The target is a nucleotidyltransferase domain-containing protein.

Target sequence: MDKKKSIKIIKEFAKKLGKEYDIERIIFFGSRATGNYSRDSDIDLIIVSEDFKGMNRLQRGVNMYNYWPWIIPVDFICLTKNEFNQLKNKITIVQQAIKEGILFN

Starting nanobody, numbered sequentially along the chain: QVQLVESGGGLVQVGGSLRLSCVVSGSSSPLLLMGWYRQAPGKRREMVADILLDGPTGYAGSVKGRFTISRDNAKKTSYLQMNNVKPEDTGVYYCRLLSGGLYWGQGTQVTVSS

A model of the two together, with the target as the first chain:
């Protein structure tokens, strides 16, 4: 599945998710976003929302699958605004995603 | 086929220590979010700890300061170091992976005895 089709799927996901969550940011990153992917590569997403406050990261990710009906493998990194800001300022996967990824507002 | 295999469970005395391991096989992707849950008899499975690929960790309040989650990315392995165990830590401990899907291990029993 190419990058263009991945972007269409992510836009539909974001629309569904936005009905339940106040989404500040979605970043599409990793090999499918850069174009250097294999057939088995995941769609990698960072999702930023203050609605994640009070919820552990595992549960945040589990809840995102309720909005992902596609058979395509997906990874969710779900962060509050504060967590996102802390991680983006360090040498992390989040910082790399900001440099290389595709932002969805 | 993604598989999660826990090991290291067993009998441990109150105040003692135990280290659990979870080895992930069958995944071609980096393991972005790994974690541990536990389930006592008659209770719901509850989150214990999680760890992101780059090391940031989270803990349930009941285990904070006593348990430490870590990972070895080269071995695709998560570890749960359980220190100063209490009777309420008794249960089946399950590895959890959120990477390309939602996966559980088969569980490993931890029994805290006095």
């Amino acid at each position: 599945m190419d990058k263009k089709k991945s972007i269409k799927i992510i836009k539909e996901f974001a629309k569904k998710l936005g009905k339940e969550y106040d989404i500040e940011r979605i970043i599409f990153f990793g090999s499918r976003a850069t174009g250097n992917y294999s057939r088995d590569s995941d769609i990698d997403l960072i999702i930023v929302s203050e609605d994640f406050k009070g919820m552990n990261r595992l549960q945040r990710g589990v809840n995102m699958y309720n909005y992902w009906p596609w058979i395509i493998p997906v990874d969710f990194i779900c962060l509050t605004k504060n967590e996102f800001n802390q991680l983006k300022n360090k040498i992390t996967i989040v910082q790399q995603a900001i440099k290389e990824g595709i932002l969805f507002n | 086929q993604v598989q999660l295999v826990e090991s290291g469970g067993g009998l441990v005395q109150v105040g003692g220590s135990l280290r659990l391991s979870c080895v992930v096989s069958g995944s071609s992707s980096p393991l972005l979010l790994m974690g541990w849950y536990r389930q006592a008899p008659g209770k719901r499975r509850e989150m214990v700890a999680d760890i992101l690929l780059d090391g940031p960790t989270g803990y349930a309040g009941s285990v904070k300061g006593r348990f430490t989650i870590s990972r070895d990315n080269a071995k695709k392995t998560s570890y749960l170091q359980m220190n100063n165990v209490k009777p309420e830590d008794t249960g089946v401990y399950y590895c959890r992976l959120l990477s390309g899907g939602l996966y559980w291990g088969q569980g490993t029993q931890v029994t805290v005895s006095s």

All structures and binding effects described here are computed predictions that experiments would need to confirm.

## Variant 1

What does p.Leu98Ser/p.Ser99Thr/p.Leu102Tyr, in the binder's CDR3 loop, do to the starting design?

Result: It is expected to reduce affinity greatly, so the starting sequence remains the working design. Binder Leu98 originally rests against target Leu58, Gly61 and Val62, and binder Leu102 against target Val62 and Tyr65. The variant cannot be placed reliably. Lost hydrophobic packing is plausible, but no single replacement can be blamed.

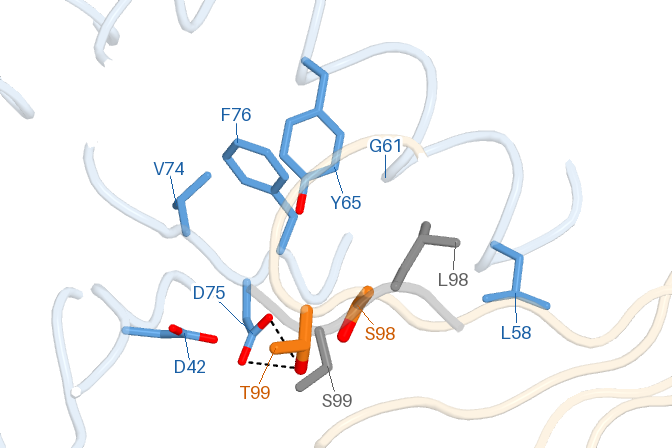
Replacements p.Leu98Ser/p.Ser99Thr near target Leu58, Tyr65 and Asp75, with old side chains gray, new ones orange and target residues blue. Here and below, any dashes link polar atoms that lie close in one sampled model; the text follows the consensus of the predictions, so the two can differ.

## Variant 2

How does p.Ser29Ala/p.Asp50Leu/p.Leu52Tyr, spanning CDR1 and CDR2, fare?

Result: The modelled interaction gets much weaker. In the working design, binder Ser29 hydrogen-bonds to target Asp42, while binder Asp50 forms a salt bridge with target Arg57, which binder Leu52 also touches. The new arrangement is uncertain, but alanine and leucine cannot supply those polar bonds, which may explain the loss.

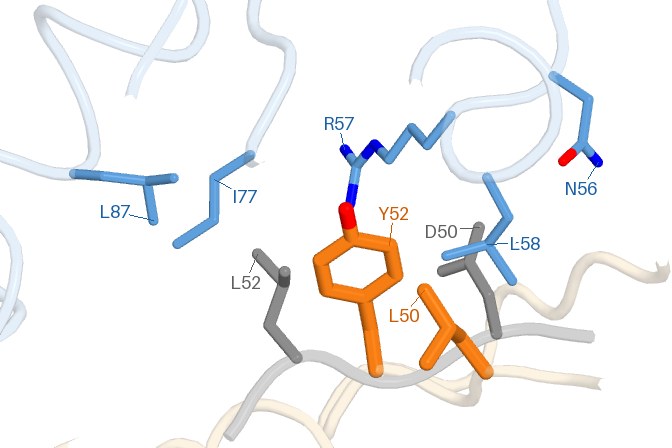
Replacements p.Asp50Leu/p.Leu52Tyr near target Arg57, Leu58 and Ile77.

## Variant 3

What follows from p.Gly100Tyr alone, in CDR3?

Result: Predicted affinity drops sharply. The backbone of binder Gly100 hydrogen-bonds to target Asp75 and to the backbone of target Val74. With tyrosine, no dependable binding mode emerges. Glycine's small size and flexibility probably permit this close approach.

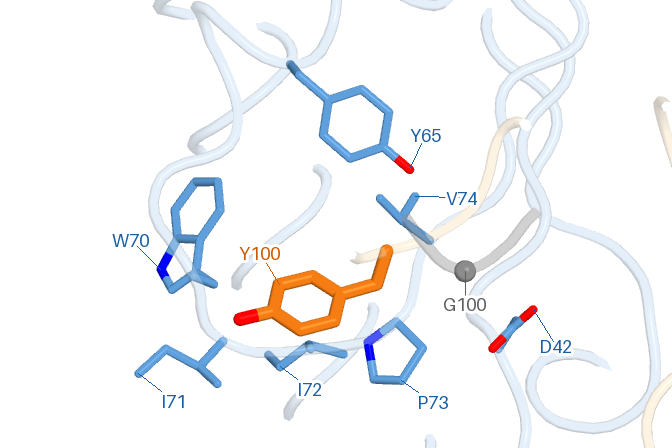
Replacement p.Gly100Tyr near target Tyr65, Pro73 and Val74.

## Variant 4

What is the effect of p.Asp50Val/p.Leu98Thr/p.Leu102Met, across CDR2 and CDR3?

Result: This combination is expected to reduce affinity substantially. Valine cannot keep the salt bridge to target Arg57, threonine offers less hydrophobic surface to target Leu58 and Val62, and methionine changes the side chain facing target Tyr65. Any of these could contribute, and the new contacts are unresolved.

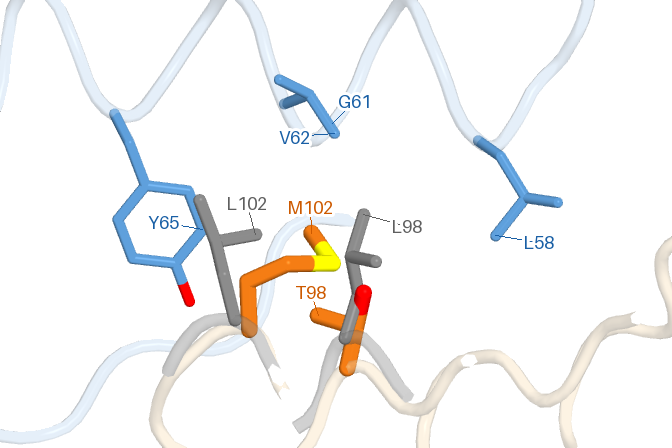
Replacements p.Leu98Thr/p.Leu102Met overlaid on the earlier pose, near target Leu58, Val62 and Tyr65.

## Variant 5

How does the binder respond to p.Pro56Asp in CDR2?

Result: The replacement is expected to enhance affinity, and this variant becomes the working design. Like proline, binder Asp56 touches target Leu87 and hydrogen-bonds through its backbone to target Arg57. Its negative side chain adds a salt bridge to that arginine, the likely source of the gain.

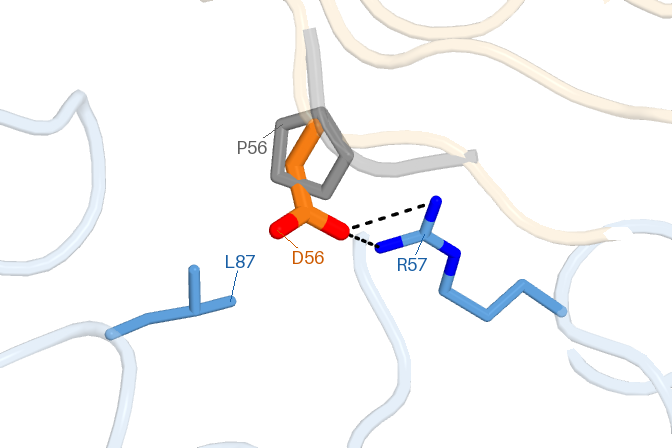
Replacement p.Pro56Asp beside target Arg57 and Leu87.

## Variant 6

With binder Asp56 carried forward, what does p.Leu33Phe/p.Ser99Pro/p.Gly100Leu do?

Result: The modelled interaction becomes far weaker. Beforehand, binder Leu33 in CDR1 lies against target Leu58, while binder Ser99 grazes target Asp42, Val74 and Asp75, the residues bonded by binder Gly100. No trustworthy complex is predicted afterwards. Added bulk or a stiffer CDR3 could spoil the fit.

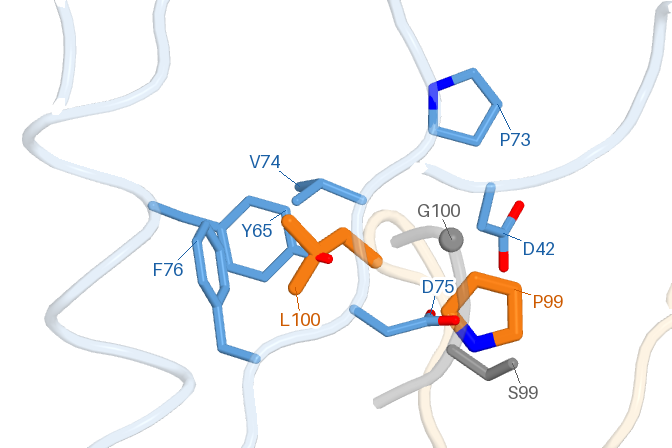
Replacements p.Ser99Pro/p.Gly100Leu overlaid on the earlier pose, near target Asp42, Val74 and Asp75.

## Variant 7

How does p.Gly35Ala/p.Ser99Asn/p.Gly100Asn compare with the working design?

Result: Expected affinity is much lower. Binder Gly35, in CDR1, only brushes target Leu58, whereas binder Gly100 is hydrogen-bonded to the target. The variant's position is uncertain. Losing Gly100 is again a suspect, even with a polar substitute, although the other replacements may contribute.

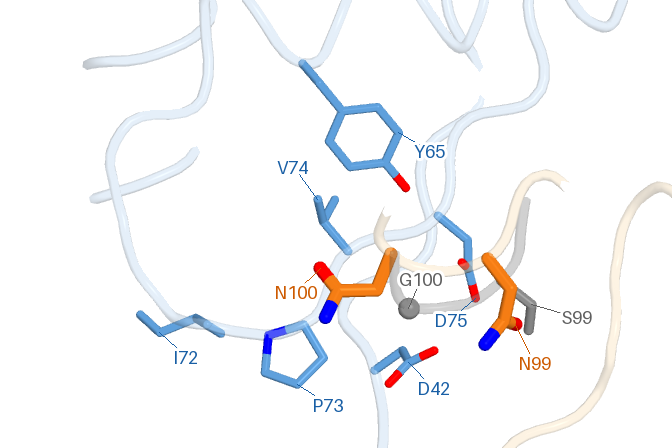
Replacements p.Ser99Asn/p.Gly100Asn near target Asp42, Val74 and Asp75.

## Variant 8

What happens with p.Ser29Phe/p.Leu52Ser/p.Leu102Ile, which alters each CDR?

Result: A large reduction in affinity is expected. Phenylalanine lacks serine's hydroxyl for bonding to target Asp42, and serine has less to offer target Arg57 and Ile77 than binder Leu52 does. Isoleucine changes the shape presented to target Val62 and Tyr65. Without a credible pose, the cause stays open.

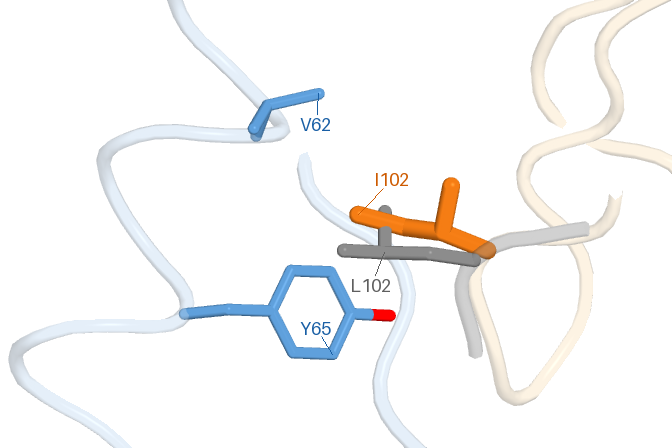
Replacement p.Leu102Ile overlaid on the earlier pose, beside target Val62 and Tyr65.

## Variant 9

What does p.Leu52Ala/p.Ser99Ala/p.Gly101Arg, in CDR2 and CDR3, bring about?

Result: The modelled interaction weakens markedly. The variant shortens the leucine lying against target Arg57 and Ile77, trims a lightly engaged serine, and adds bulk and charge where the binder backbone bonds to target Tyr65. Its placement is too doubtful to separate these effects.

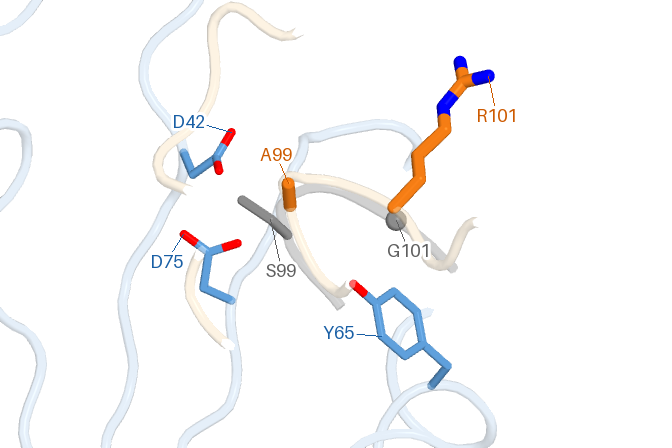
Replacements p.Ser99Ala/p.Gly101Arg overlaid on the earlier pose, near target Asp42, Tyr65 and Asp75.

## Variant 10

What is the effect of p.Gly101Ala by itself?

Result: Predicted affinity is essentially unchanged, and the working design keeps glycine. The backbone hydrogen bond to target Tyr65 gives way to glancing contact with target Tyr65 and Val74, while binder Asp54 gains contact with target Ile91. The bond may be dispensable, or the new contact may offset its loss.

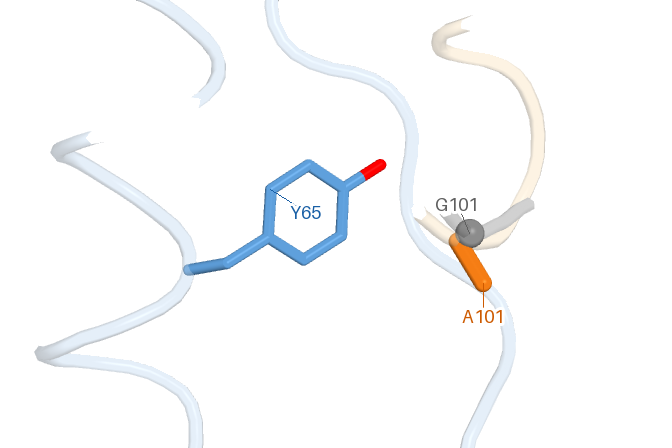
Replacement p.Gly101Ala beside target Tyr65.

## Variant 11

How does p.Gly100Pro in CDR3 fare?

Result: It is expected to reduce affinity severely. Binder Gly100 bonds through its backbone to target Asp42, Val74 and Asp75, but the variant has no reliable placement. Proline lacks a backbone amide hydrogen and restricts the loop's shape, so it probably cannot reproduce glycine's arrangement.

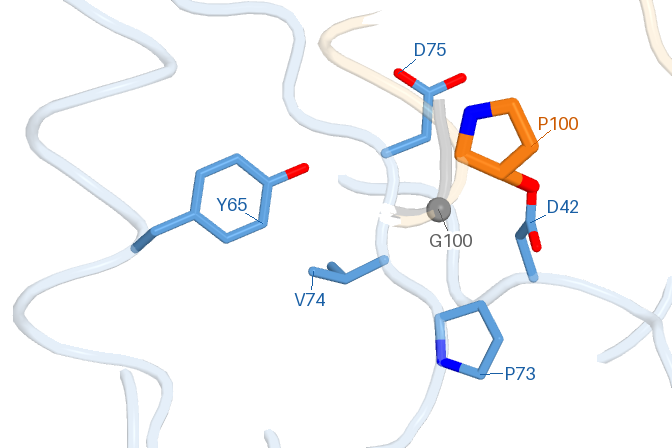
Replacement p.Gly100Pro near target Asp42, Val74 and Asp75.

## Variant 12

What follows from p.Leu33Lys/p.Asp54Trp/p.Asp56His, in CDR1 and CDR2?

Result: The modelled interaction is far weaker. Binder Asp54 normally lies against target Thr92 and Ile93, bonding to the latter's backbone. The new geometry is unclear, but tryptophan could disrupt that bond, lysine brings charge to a position facing target Leu58, and histidine removes a negative partner of target Arg57.

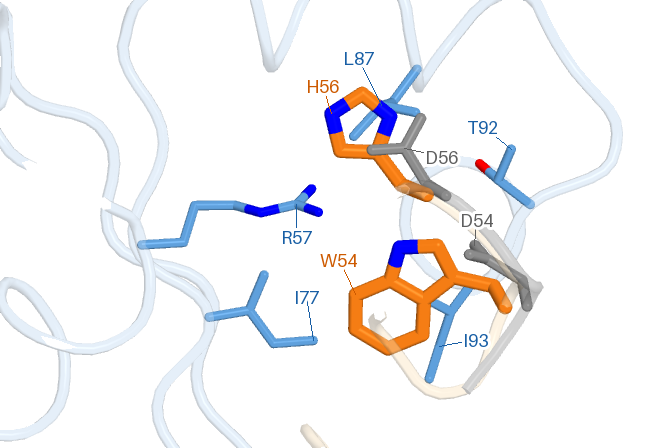
Replacements p.Asp54Trp/p.Asp56His overlaid on the earlier pose, near target Arg57, Thr92 and Ile93.

## Variant 13

How does the binder respond to p.Ser99Arg/p.Gly100Val/p.Leu102Ser in CDR3?

Result: Computed affinity falls steeply. Binder Arg99 gains salt bridges to target Asp42 and Asp75. Binder Val100, however, loses glycine's backbone bonds, instead bonding to target Tyr65 and touching target Pro73. Binder Gly101 loses its own bond to that tyrosine, and binder Ser102 makes no lasting contact. The new salt bridges apparently cannot compensate for this rearrangement.

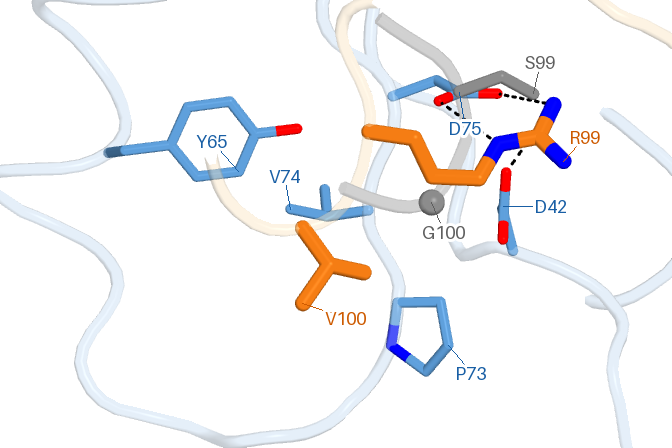
Replacements p.Ser99Arg/p.Gly100Val near target Asp42, Pro73 and Asp75, with the old binder overlaid on the new pose.

## Variant 14

What does p.Gly58Arg, in the binder's CDR2, do?

Result: The modelled interaction gets much weaker. Binder Gly58 only skims target Arg57, and the variant cannot be positioned with confidence. A long, positive side chain here might crowd the interface or repel the target arginine.

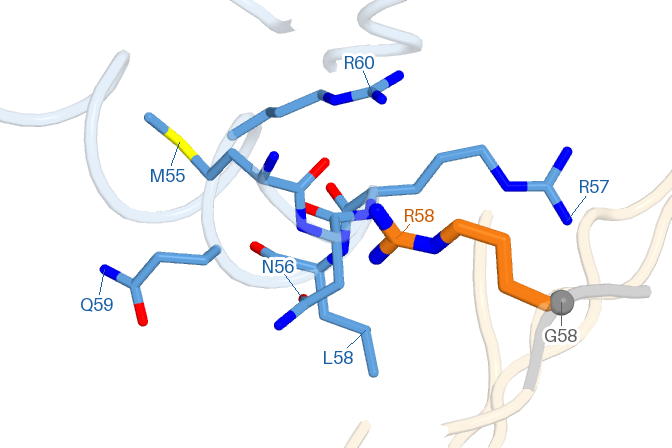
Replacement p.Gly58Arg overlaid on the earlier pose, near target Asn56, Arg57 and Arg60.

## Variant 15

What happens with p.Leu32Asn/p.Leu53Gly/p.Leu102Ala, which alters each CDR?

Result: Together these are expected to enhance affinity, and all enter the working design. Binder Leu32 touches target Asp44 and Asp75; asparagine keeps the latter contact and adds a hydrogen bond to the backbone of target Phe76. Binder Gly53 now only grazes target Ile93, as binder Ala102 does target Val62 and Tyr65. Elsewhere, binder Arg96 gains contact with target Leu58, and binder Gly100 loses its bond to target Asp42. Asparagine may suit this polar patch better than leucine, but no variant isolates its contribution.

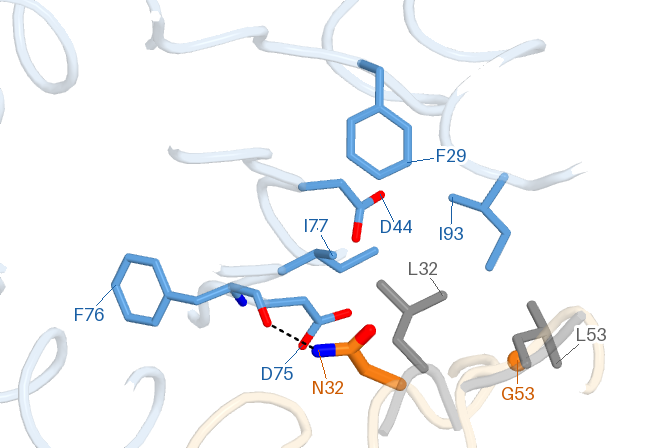
Replacements p.Leu32Asn/p.Leu53Gly near target Asp75, Phe76 and Ile93.

## Variant 16

How does p.Leu33Gly in CDR1 affect the updated working design?

Result: A large loss of affinity is predicted. Binder Leu33 nestles against target Arg57 and Leu58, and without its side chain no convincing complex emerges. That packing probably matters, although glycine could also loosen the loop.

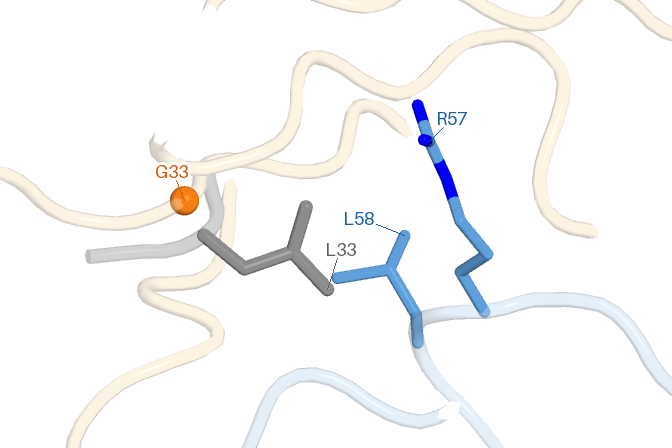
Replacement p.Leu33Gly overlaid on the earlier pose, beside target Arg57 and Leu58.

## Variant 17

What is the effect of p.Gly53Leu/p.Asp56Gly/p.Gly101Arg, across CDR2 and CDR3?

Result: The modelled interaction gets weaker, so the working design stands. Restored binder Leu53 finds no stable contact, and binder Gly56 keeps the backbone bond to target Arg57 but loses the salt bridge and the contact with target Leu87. Binder Arg101 trades the bond to target Tyr65 for packing and a hydrogen bond at target Ile71. Binder Leu98 reaches target Tyr65, while binder Leu52 leaves target Ile77. The lost salt bridge is a plausible cause, consistent with variant 5.

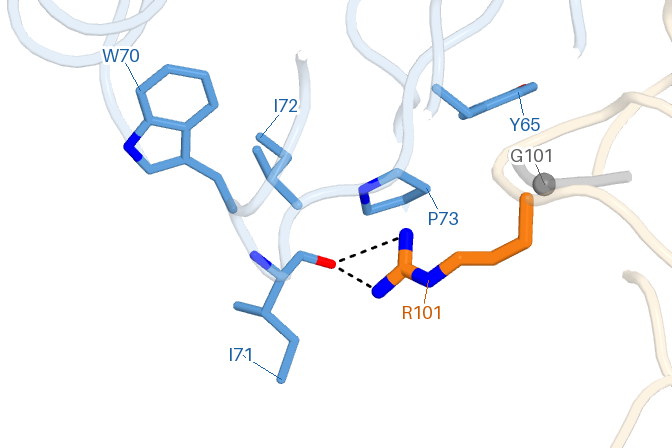
Replacement p.Gly101Arg near target Tyr65, Trp70 and Ile71.

## What the predictions favor

The best design carries p.Leu32Asn/p.Leu53Gly/p.Pro56Asp/p.Leu102Ala. Its interface is confidently predicted, and its modelled interaction is much stronger than the starting design's.

Final sequence: QVQLVESGGGLVQVGGSLRLSCVVSGSSSPLNLMGWYRQAPGKRREMVADILGDGDTGYAGSVKGRFTISRDNAKKTSYLQMNNVKPEDTGVYYCRLLSGGAYWGQGTQVTVSS

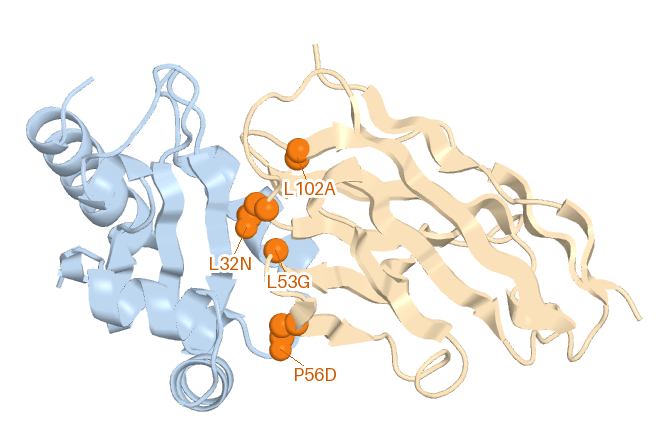
The whole final complex, with the target pale blue, the binder pale orange and side chains that differ from the start as orange spheres.

The predictions favor a binder that meets target Arg57 with acidic side chains at positions 50 and 56, the evidence being clearest for Asp56. They favor leucines at binder positions 33, 52 and 98, which together cover target Arg57, Leu58, Val62 and Ile77, and glycine at 100 for backbone bonding to target Val74 and Asp75. Small polar side chains at binder positions 32 and 54 bond to the target backbone, though neither is tested alone.

Small residues are accommodated at binder positions 53 and 102 alongside Asn32, and position 101 accepts glycine or alanine. The predictions argue against replacing binder Gly100, stripping the side chain from binder Leu33, putting arginine at binder position 58, or giving up the negative charges around target Arg57.